Fitting a nanobody to a TusA family sulfurtransferase

The surface in question is a stretch of helix and the strand beside it, on a TusA family sulfurtransferase from Oceanirhabdus. The helix carries lysines, an arginine, a threonine and a proline, while the strand mixes greasy side chains with charged ones. The binder is a 126-residue nanobody with three binding loops, CDR1 to CDR3.

Target sequence: MIQVDARGLACPQPIMKARDIIAENPQEFEIIVDTGAPKTNVPRFIKRSGYKVELIEKEDEVTIIARR

Starting nanobody: QVQLVESGGGLVQAGDSLRLSCAASGRTSSILAMAWFRQAPGKEREFVAAIDLFFGDTYYADSVRGRFTISKDNAKNTVNLRMNSLKSEDTAIYYCAASRIYRYDGYYTPEDAAYWGQGTQVTVSS

Modelled complex:
Amino acid sequence: MIQVDARGLACPQPIMKARDIIAENPQEFEIIVDTGAPKTNVPRFIKRSGYKVELIEKEDEVTIIARR
Amino acid sequence: QVQLVESGGGLVQAGDSLRLSCAASGRTSSILAMAWFRQAPGKEREFVAAIDLFFGDTYYADSVRGRFTISKDNAKNTVNLRMNSLKSEDTAIYYCAASRIYRYDGYYTPEDAAYWGQGTQVTVSS
């Protein structure tokens, strides 16, 4: 499963990383983002791209798990 | 920390309606879903309904689907459970729970809850 760390990146960089992963058409992947704006924007982008998403929030990060 | 305070429980007759409320306070930004669970005497705590706070989708246990409605009041930072057509089988302590997990299928277990309310009793007499 593809796993990408997108913490420490300013918007729109986390979305761009998710877009690049999705362009490879994976059945599943994980991406880790900071709890700021990427927490909201990245899962919405992934869901709009046709994936079922799950989020797990810890104190300083959110793991987004995507499956189709 | 997050504090959850339930209200609205009581004694009602079968066929009646009741509205439970759960007010969340504290560091609520980390809450991705809120749910209602219930526990009848001699039974395990069971899932009733959930609302995800990220996309706004609602989910229900089969036993309450069509009778109960979960909703969020954005102005008051509260989640409500409207319970219609109550049956004696609905008698239980109802617990509000908040989770730091978003699940796409809406099925939450007690282990998913990071925070619990104190519970409110609902008693349905025939």

Nothing here is measured in a lab: all structures and binding effects are computed. Residues are numbered sequentially along each chain, not by an antibody scheme. Every substitution is in the nanobody, and each variant is built on and compared with the baseline, the best design so far. The starting design has no reliable docked position, so its contacts are unknown.

Problem: Does combining Y102->S and Y104->R, both in CDR3, enhance predicted affinity over the baseline?

Solution: No, predicted affinity is diminished. Two aromatic rings give way to a small polar group and a positive charge, but the variant docks no more convincingly, so contacts offer no explanation.

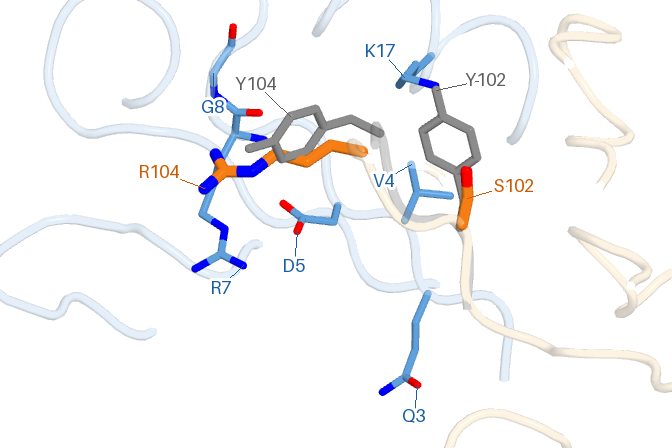
Y102->S and Y104->R near target Q3, D5, R7 and K17, with the old binder laid onto the new pose; old side chains are gray, new ones orange and target residues blue. Here and below, any dashes link polar atoms that lie close in one sampled model; the text follows the consensus of the predictions, so the two can differ.

Problem: With Y102->R and Y104->L at those same positions, is the nanobody predicted to bind more or less avidly?

Solution: Less avidly, by prediction. The charge now sits at 102 and a greasy side chain at 104, and the placement stays uncertain.

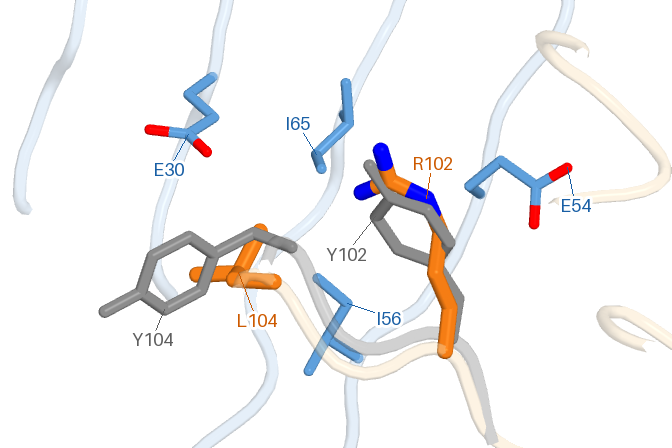
Y102->R and Y104->L near target E30, E54, I56 and I65, with the old binder laid onto the new pose.

Problem: Suppose a colleague expects F55->L in CDR2, together with Y104->R, to weaken binding. Does the prediction agree?

Solution: Yes, binding is predicted to be poorer. With no trustworthy complex, we cannot say which lost ring matters.

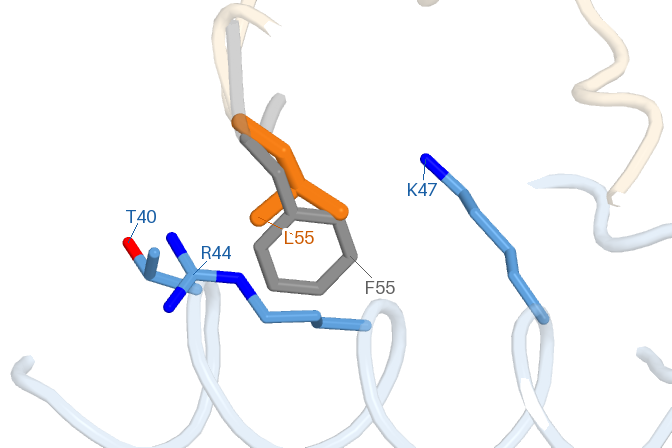
F55->L near target T40, R44 and K47, with the old binder laid onto the new pose.

Problem: Should we worry that Y102->I with Y104->T might hurt predicted binding?

Solution: Yes, it is predicted to worsen. Both replacements are smaller and branch close to the backbone, and the nanobody still finds no definite site.

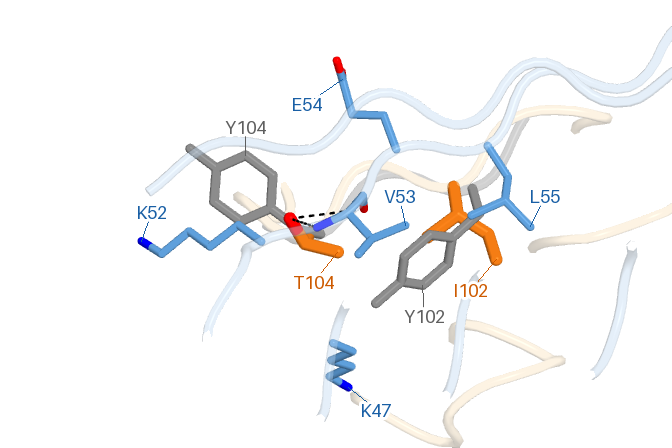
Y102->I and Y104->T with target K47, K52, V53, E54 and L55.

Problem: True or false: R100->A in CDR3 boosts predicted affinity.

Solution: False; predicted affinity goes down. Alanine removes a long, positive side chain, though what that arginine contributes cannot be read from such uncertain models.

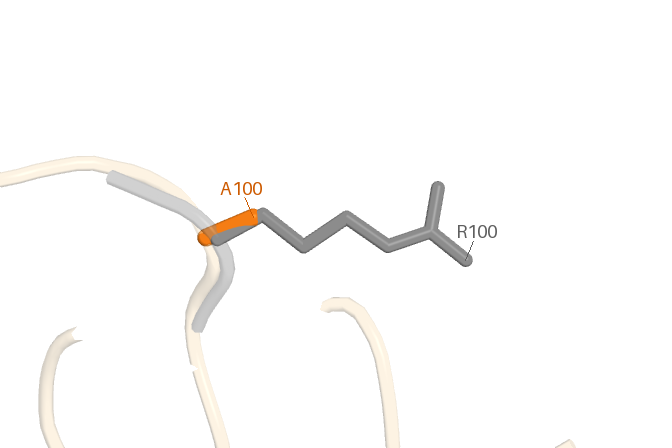
R100->A, with the old binder laid onto the new pose and no target residue close enough to draw.

Problem: Consider R103->G, also in CDR3. Does it raise, lower or preserve modelled binding?

Solution: It lowers modelled binding, and docking remains unresolved. Glycine both removes the charge and loosens the backbone, and either could be the cost.

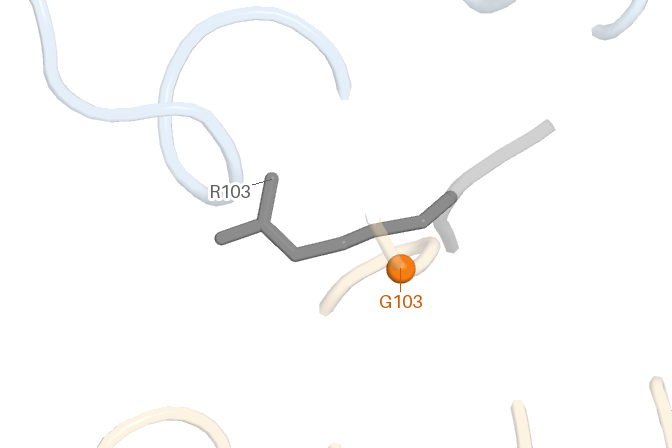
R103->G, with the old binder laid onto the new pose and no target residue within drawing range.

Problem: Does R103->H give higher predicted affinity than the baseline?

Solution: No, predicted affinity falls, again without a settled complex. Histidine is mostly neutral and, unlike glycine, adds no backbone freedom, so the two results suggest that arginine's charge or length is useful here.

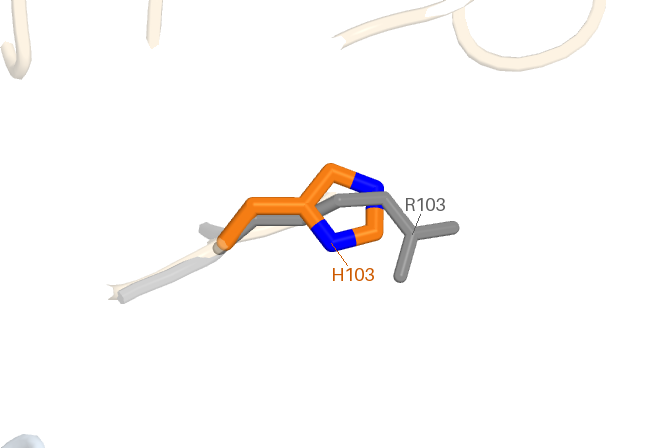
R103->H, with the old binder laid onto the new pose and no target residue near enough to show.

Problem: In CDR1, do S30->N and L32->M together make predicted binding more or less avid?

Solution: Predicted binding is less avid. These are mild changes in chemistry, and no dependable pose emerges to explain the drop.

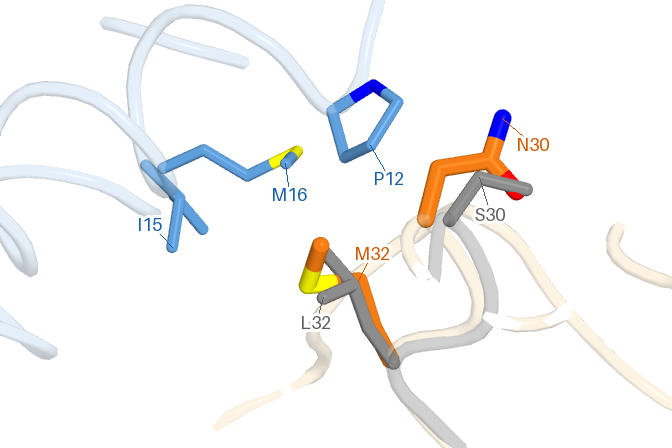
S30->N and L32->M near target P12, I15 and M16, with the old binder laid onto the new pose.

Problem: Is our colleague right to expect poorer binding from F55->I alone?

Solution: Yes, the prediction is poorer, and the placement is still doubtful. Isoleucine is hydrophobic too, so position 55 may need the size or flat face of a ring, which would also fit the earlier leucine variant.

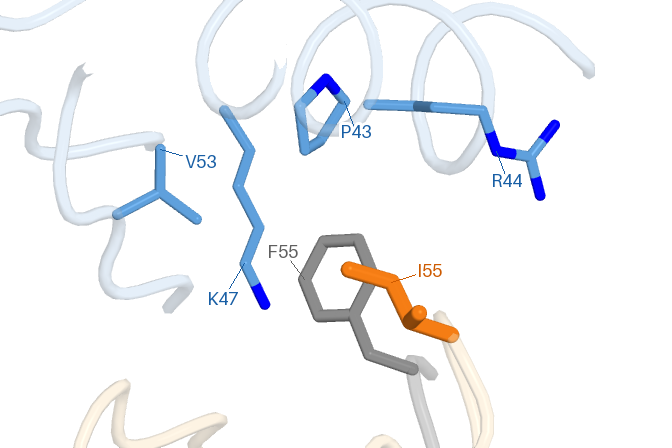
F55->I with target P43, R44, K47 and V53.

Problem: Should we worry that D57->E in CDR2 might hurt predicted binding?

Solution: No, it is predicted to enhance binding, and this variant becomes the baseline. The nanobody now takes up a well-defined position, with its E57 forming a salt bridge to K47 on the target helix. Glutamate has aspartate's charge on a side chain one carbon longer, and that reach probably lets it meet the lysine.

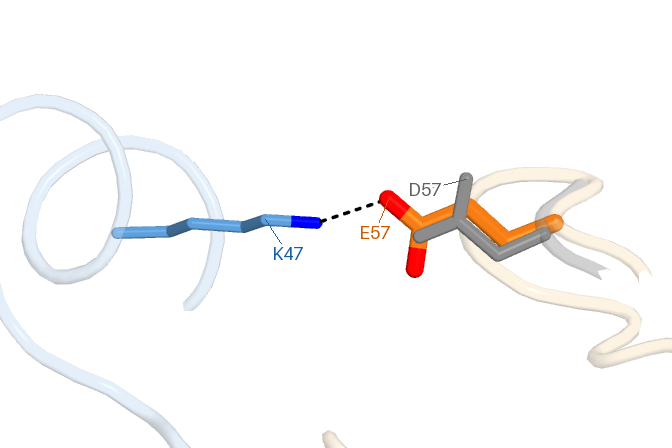
D57->E with target K47.

Problem: True or false: Y102->F with R103->N boosts predicted affinity. In the baseline, nanobody Y102 rests against target V53 and L55 and shares a backbone hydrogen bond with L55, while R103 forms a salt bridge with target E54.

Solution: False; predicted affinity drops sharply, and the defined pose dissolves. Asparagine cannot make a salt bridge, a plausible cause given the other results at 103, but the missing tyrosine hydroxyl may also count.

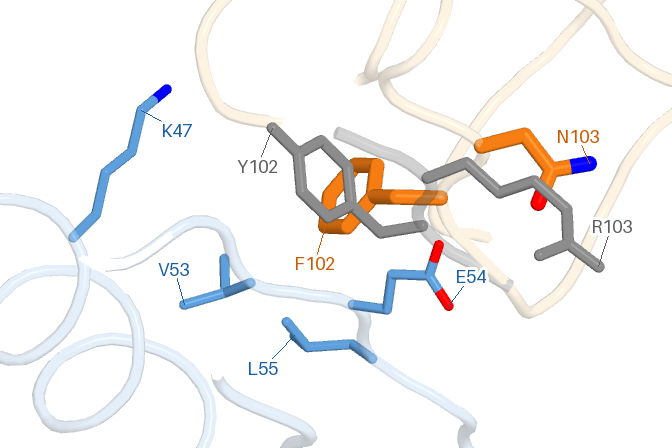
Y102->F and R103->N with target K47, V53, E54 and L55, the variant laid onto the earlier design's pose.

Problem: Consider F54->I in CDR2, where the phenylalanine touches target K39, T40, P43 and L55. Does it raise, lower or preserve modelled binding?

Solution: It raises modelled binding, and I54 is carried forward. The isoleucine keeps only the contact with target L55, but neighboring nanobody F55 now lies against target P43. The smaller side chain may let the loop sit better against the helix, even though it touches less itself.

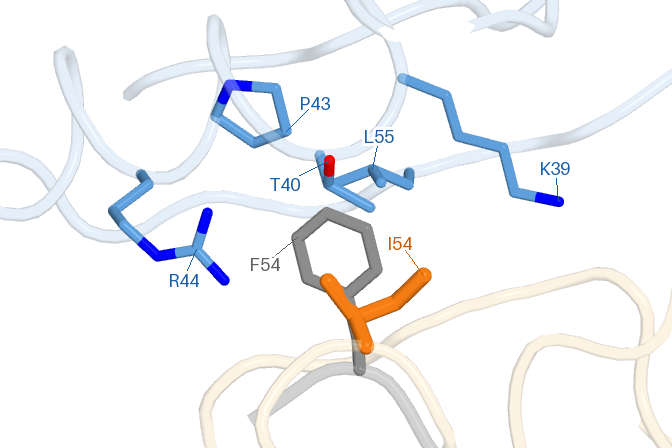
F54->I with target K39, T40, P43, R44 and L55.

Problem: Nanobody Y102 still lies on target V53 and L55, with its backbone bonded to L55. Does Y102->W enhance predicted affinity?

Solution: No, predicted affinity is greatly diminished, and the nanobody no longer docks reliably. Tryptophan's double ring may fit poorly where the two backbones must come close enough to pair.

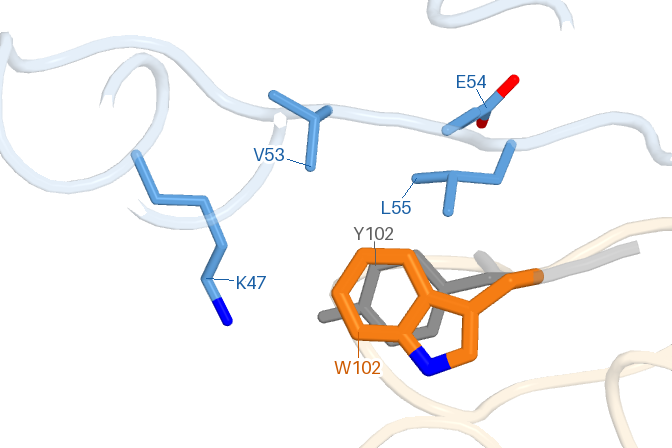
Y102->W with target K47, V53, E54 and L55.

Problem: Y102->F with Y104->F strips the hydroxyls from that same tyrosine and from nanobody Y104, which leans on target K52. Is predicted binding more or less avid?

Solution: Far less avid in the prediction, with no clear pose left. The baseline contacts show no hydrogen bond from either hydroxyl, so they do not explain the loss. Both variants containing F102 fare badly, but neither tests it alone.

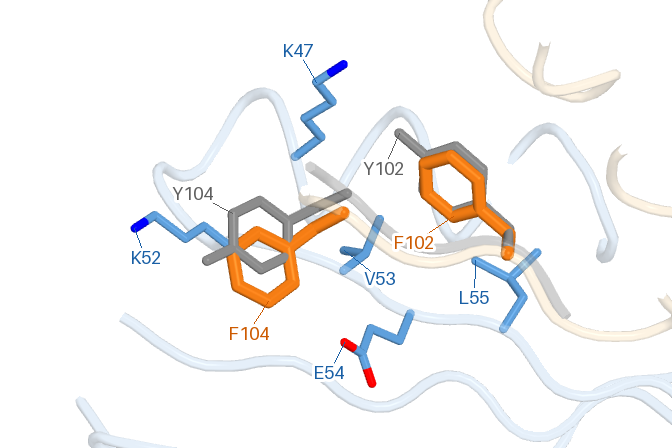
Y102->F and Y104->F with target K47, K52, V53, E54 and L55.

Problem: Nanobody S29 in CDR1 has a backbone hydrogen bond to target K39, and L53 in CDR2 makes no lasting contact. Is our colleague right to expect poorer binding from S29->G with L53->S?

Solution: No, it is predicted to bind much more strongly, and both substitutions join the baseline. G29 keeps the bond to K39, and S53 stays clear of the target. The gains appear at nanobody I54, which now touches target K39 and makes a backbone hydrogen bond to target R44. Smaller residues may let the loops settle closer, though we cannot divide the credit between them.

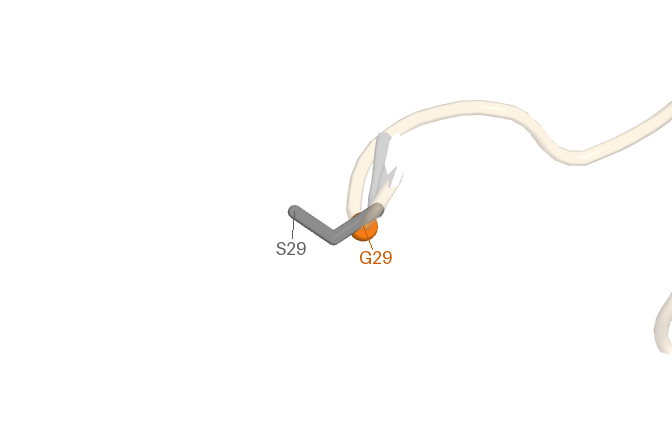
S29->G, with no target residue close enough to draw.

Problem: Should we worry that Y102->L with P110->V might hurt predicted binding? Nanobody Y102 has its contacts with target V53 and L55, while P110, further along CDR3, has no consistent partner.

Solution: No, predicted binding improves, and this becomes the baseline. L102 gives up target V53 but keeps both the packing and the backbone bond with L55, while V110 stays out of contact. Nanobody I54 gains target P43, and Y104 gains a backbone hydrogen bond to target E54. Leucine may suit this spot, or removing the proline may relax the loop. Being smaller is no guarantee at 102, since the early variants with serine or isoleucine there, each with a second change, lost ground.

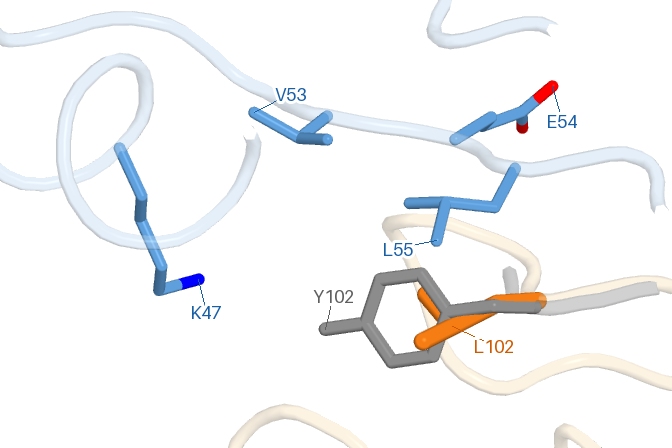
Y102->L with target K47, V53, E54 and L55.

Problem: True or false: L32->V boosts predicted affinity. This CDR1 leucine sits against target L55 and E57.

Solution: False; predicted affinity goes down. Valine only grazes target K39, L55 and E57. It is one carbon shorter, and probably cannot fill the space that leucine does.

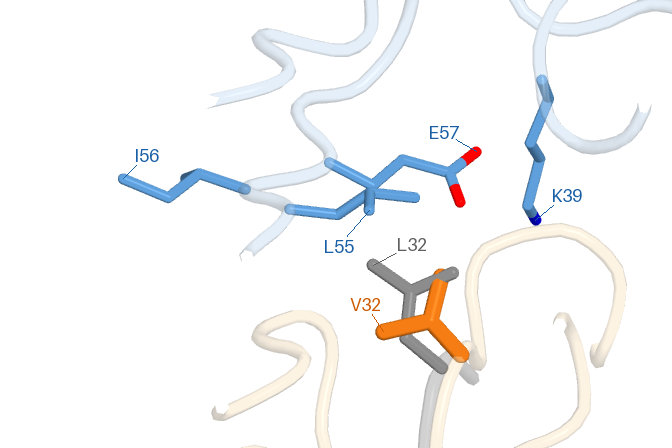
L32->V with target K39, L55, I56 and E57.

Problem: Consider S30->D with R100->K. Nanobody S30 touches target E57, and R100 pairs backbone to backbone with that same residue. Do these substitutions raise, lower or preserve modelled binding?

Solution: They lower modelled binding considerably. Both contacts survive, but nanobody I54 loses target P43. D30 places a negative charge beside the target's glutamate, so repulsion is a reasonable suspect, although the lysine may contribute too.

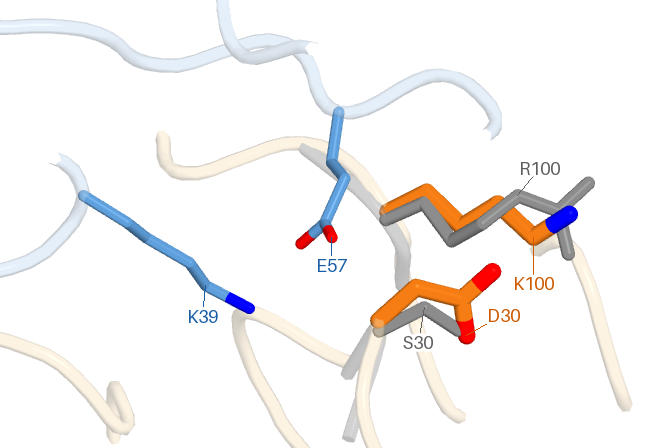
S30->D and R100->K with target K39 and E57.

The best design is therefore the baseline carrying S29->G, L53->S, F54->I, D57->E, Y102->L and P110->V. It is predicted to bind far better than the start, with a confidently modelled interface.

Final nanobody: QVQLVESGGGLVQAGDSLRLSCAASGRTGSILAMAWFRQAPGKEREFVAAIDSIFGETYYADSVRGRFTISKDNAKNTVNLRMNSLKSEDTAIYYCAASRILRYDGYYTVEDAAYWGQGTQVTVSS

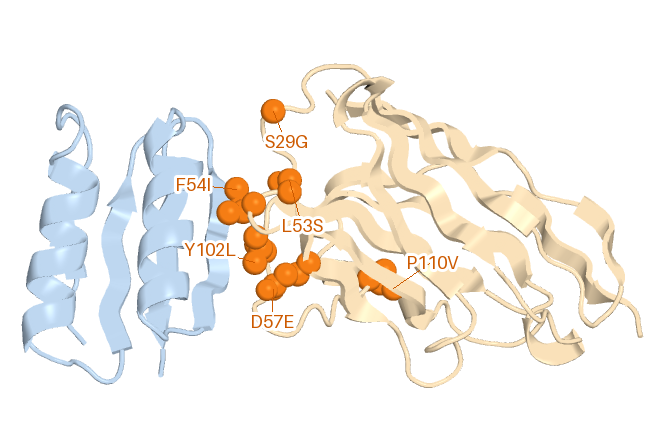
The whole final complex, with the target pale blue, the nanobody pale orange and side chains that differ from the start as orange spheres.

So what does this target want? Along its helix, the predictions favor a CDR2 with an acid long enough to reach target K47, as glutamate at 57 is. They favor phenylalanine at 55, spread over target P43, R44, K47 and V53, and a more compact isoleucine at 54, against target K39, P43 and L55 with its backbone bonded to R44. Small residues at nanobody 29 and 53 are favored as a pair, with G29 holding target K39 through its backbone.

Along the strand, the predictions favor backbone pairing: nanobody R100 with target E57, and L102, tested alongside V110, with target L55. Arginine at 103 meets the charge of target E54, tyrosine at 104 covers target K52 and E54, and leucine at 32 reaches target L55 and E57, with a neutral serine at 30 beside that glutamate.

The predictions argue against tryptophan at 102, valine at 32, isoleucine at 55, and giving up the arginines at 100 and 103. An acid at 30 and phenylalanine at 102 or 104 also look risky, although each appears only in combination with another substitution.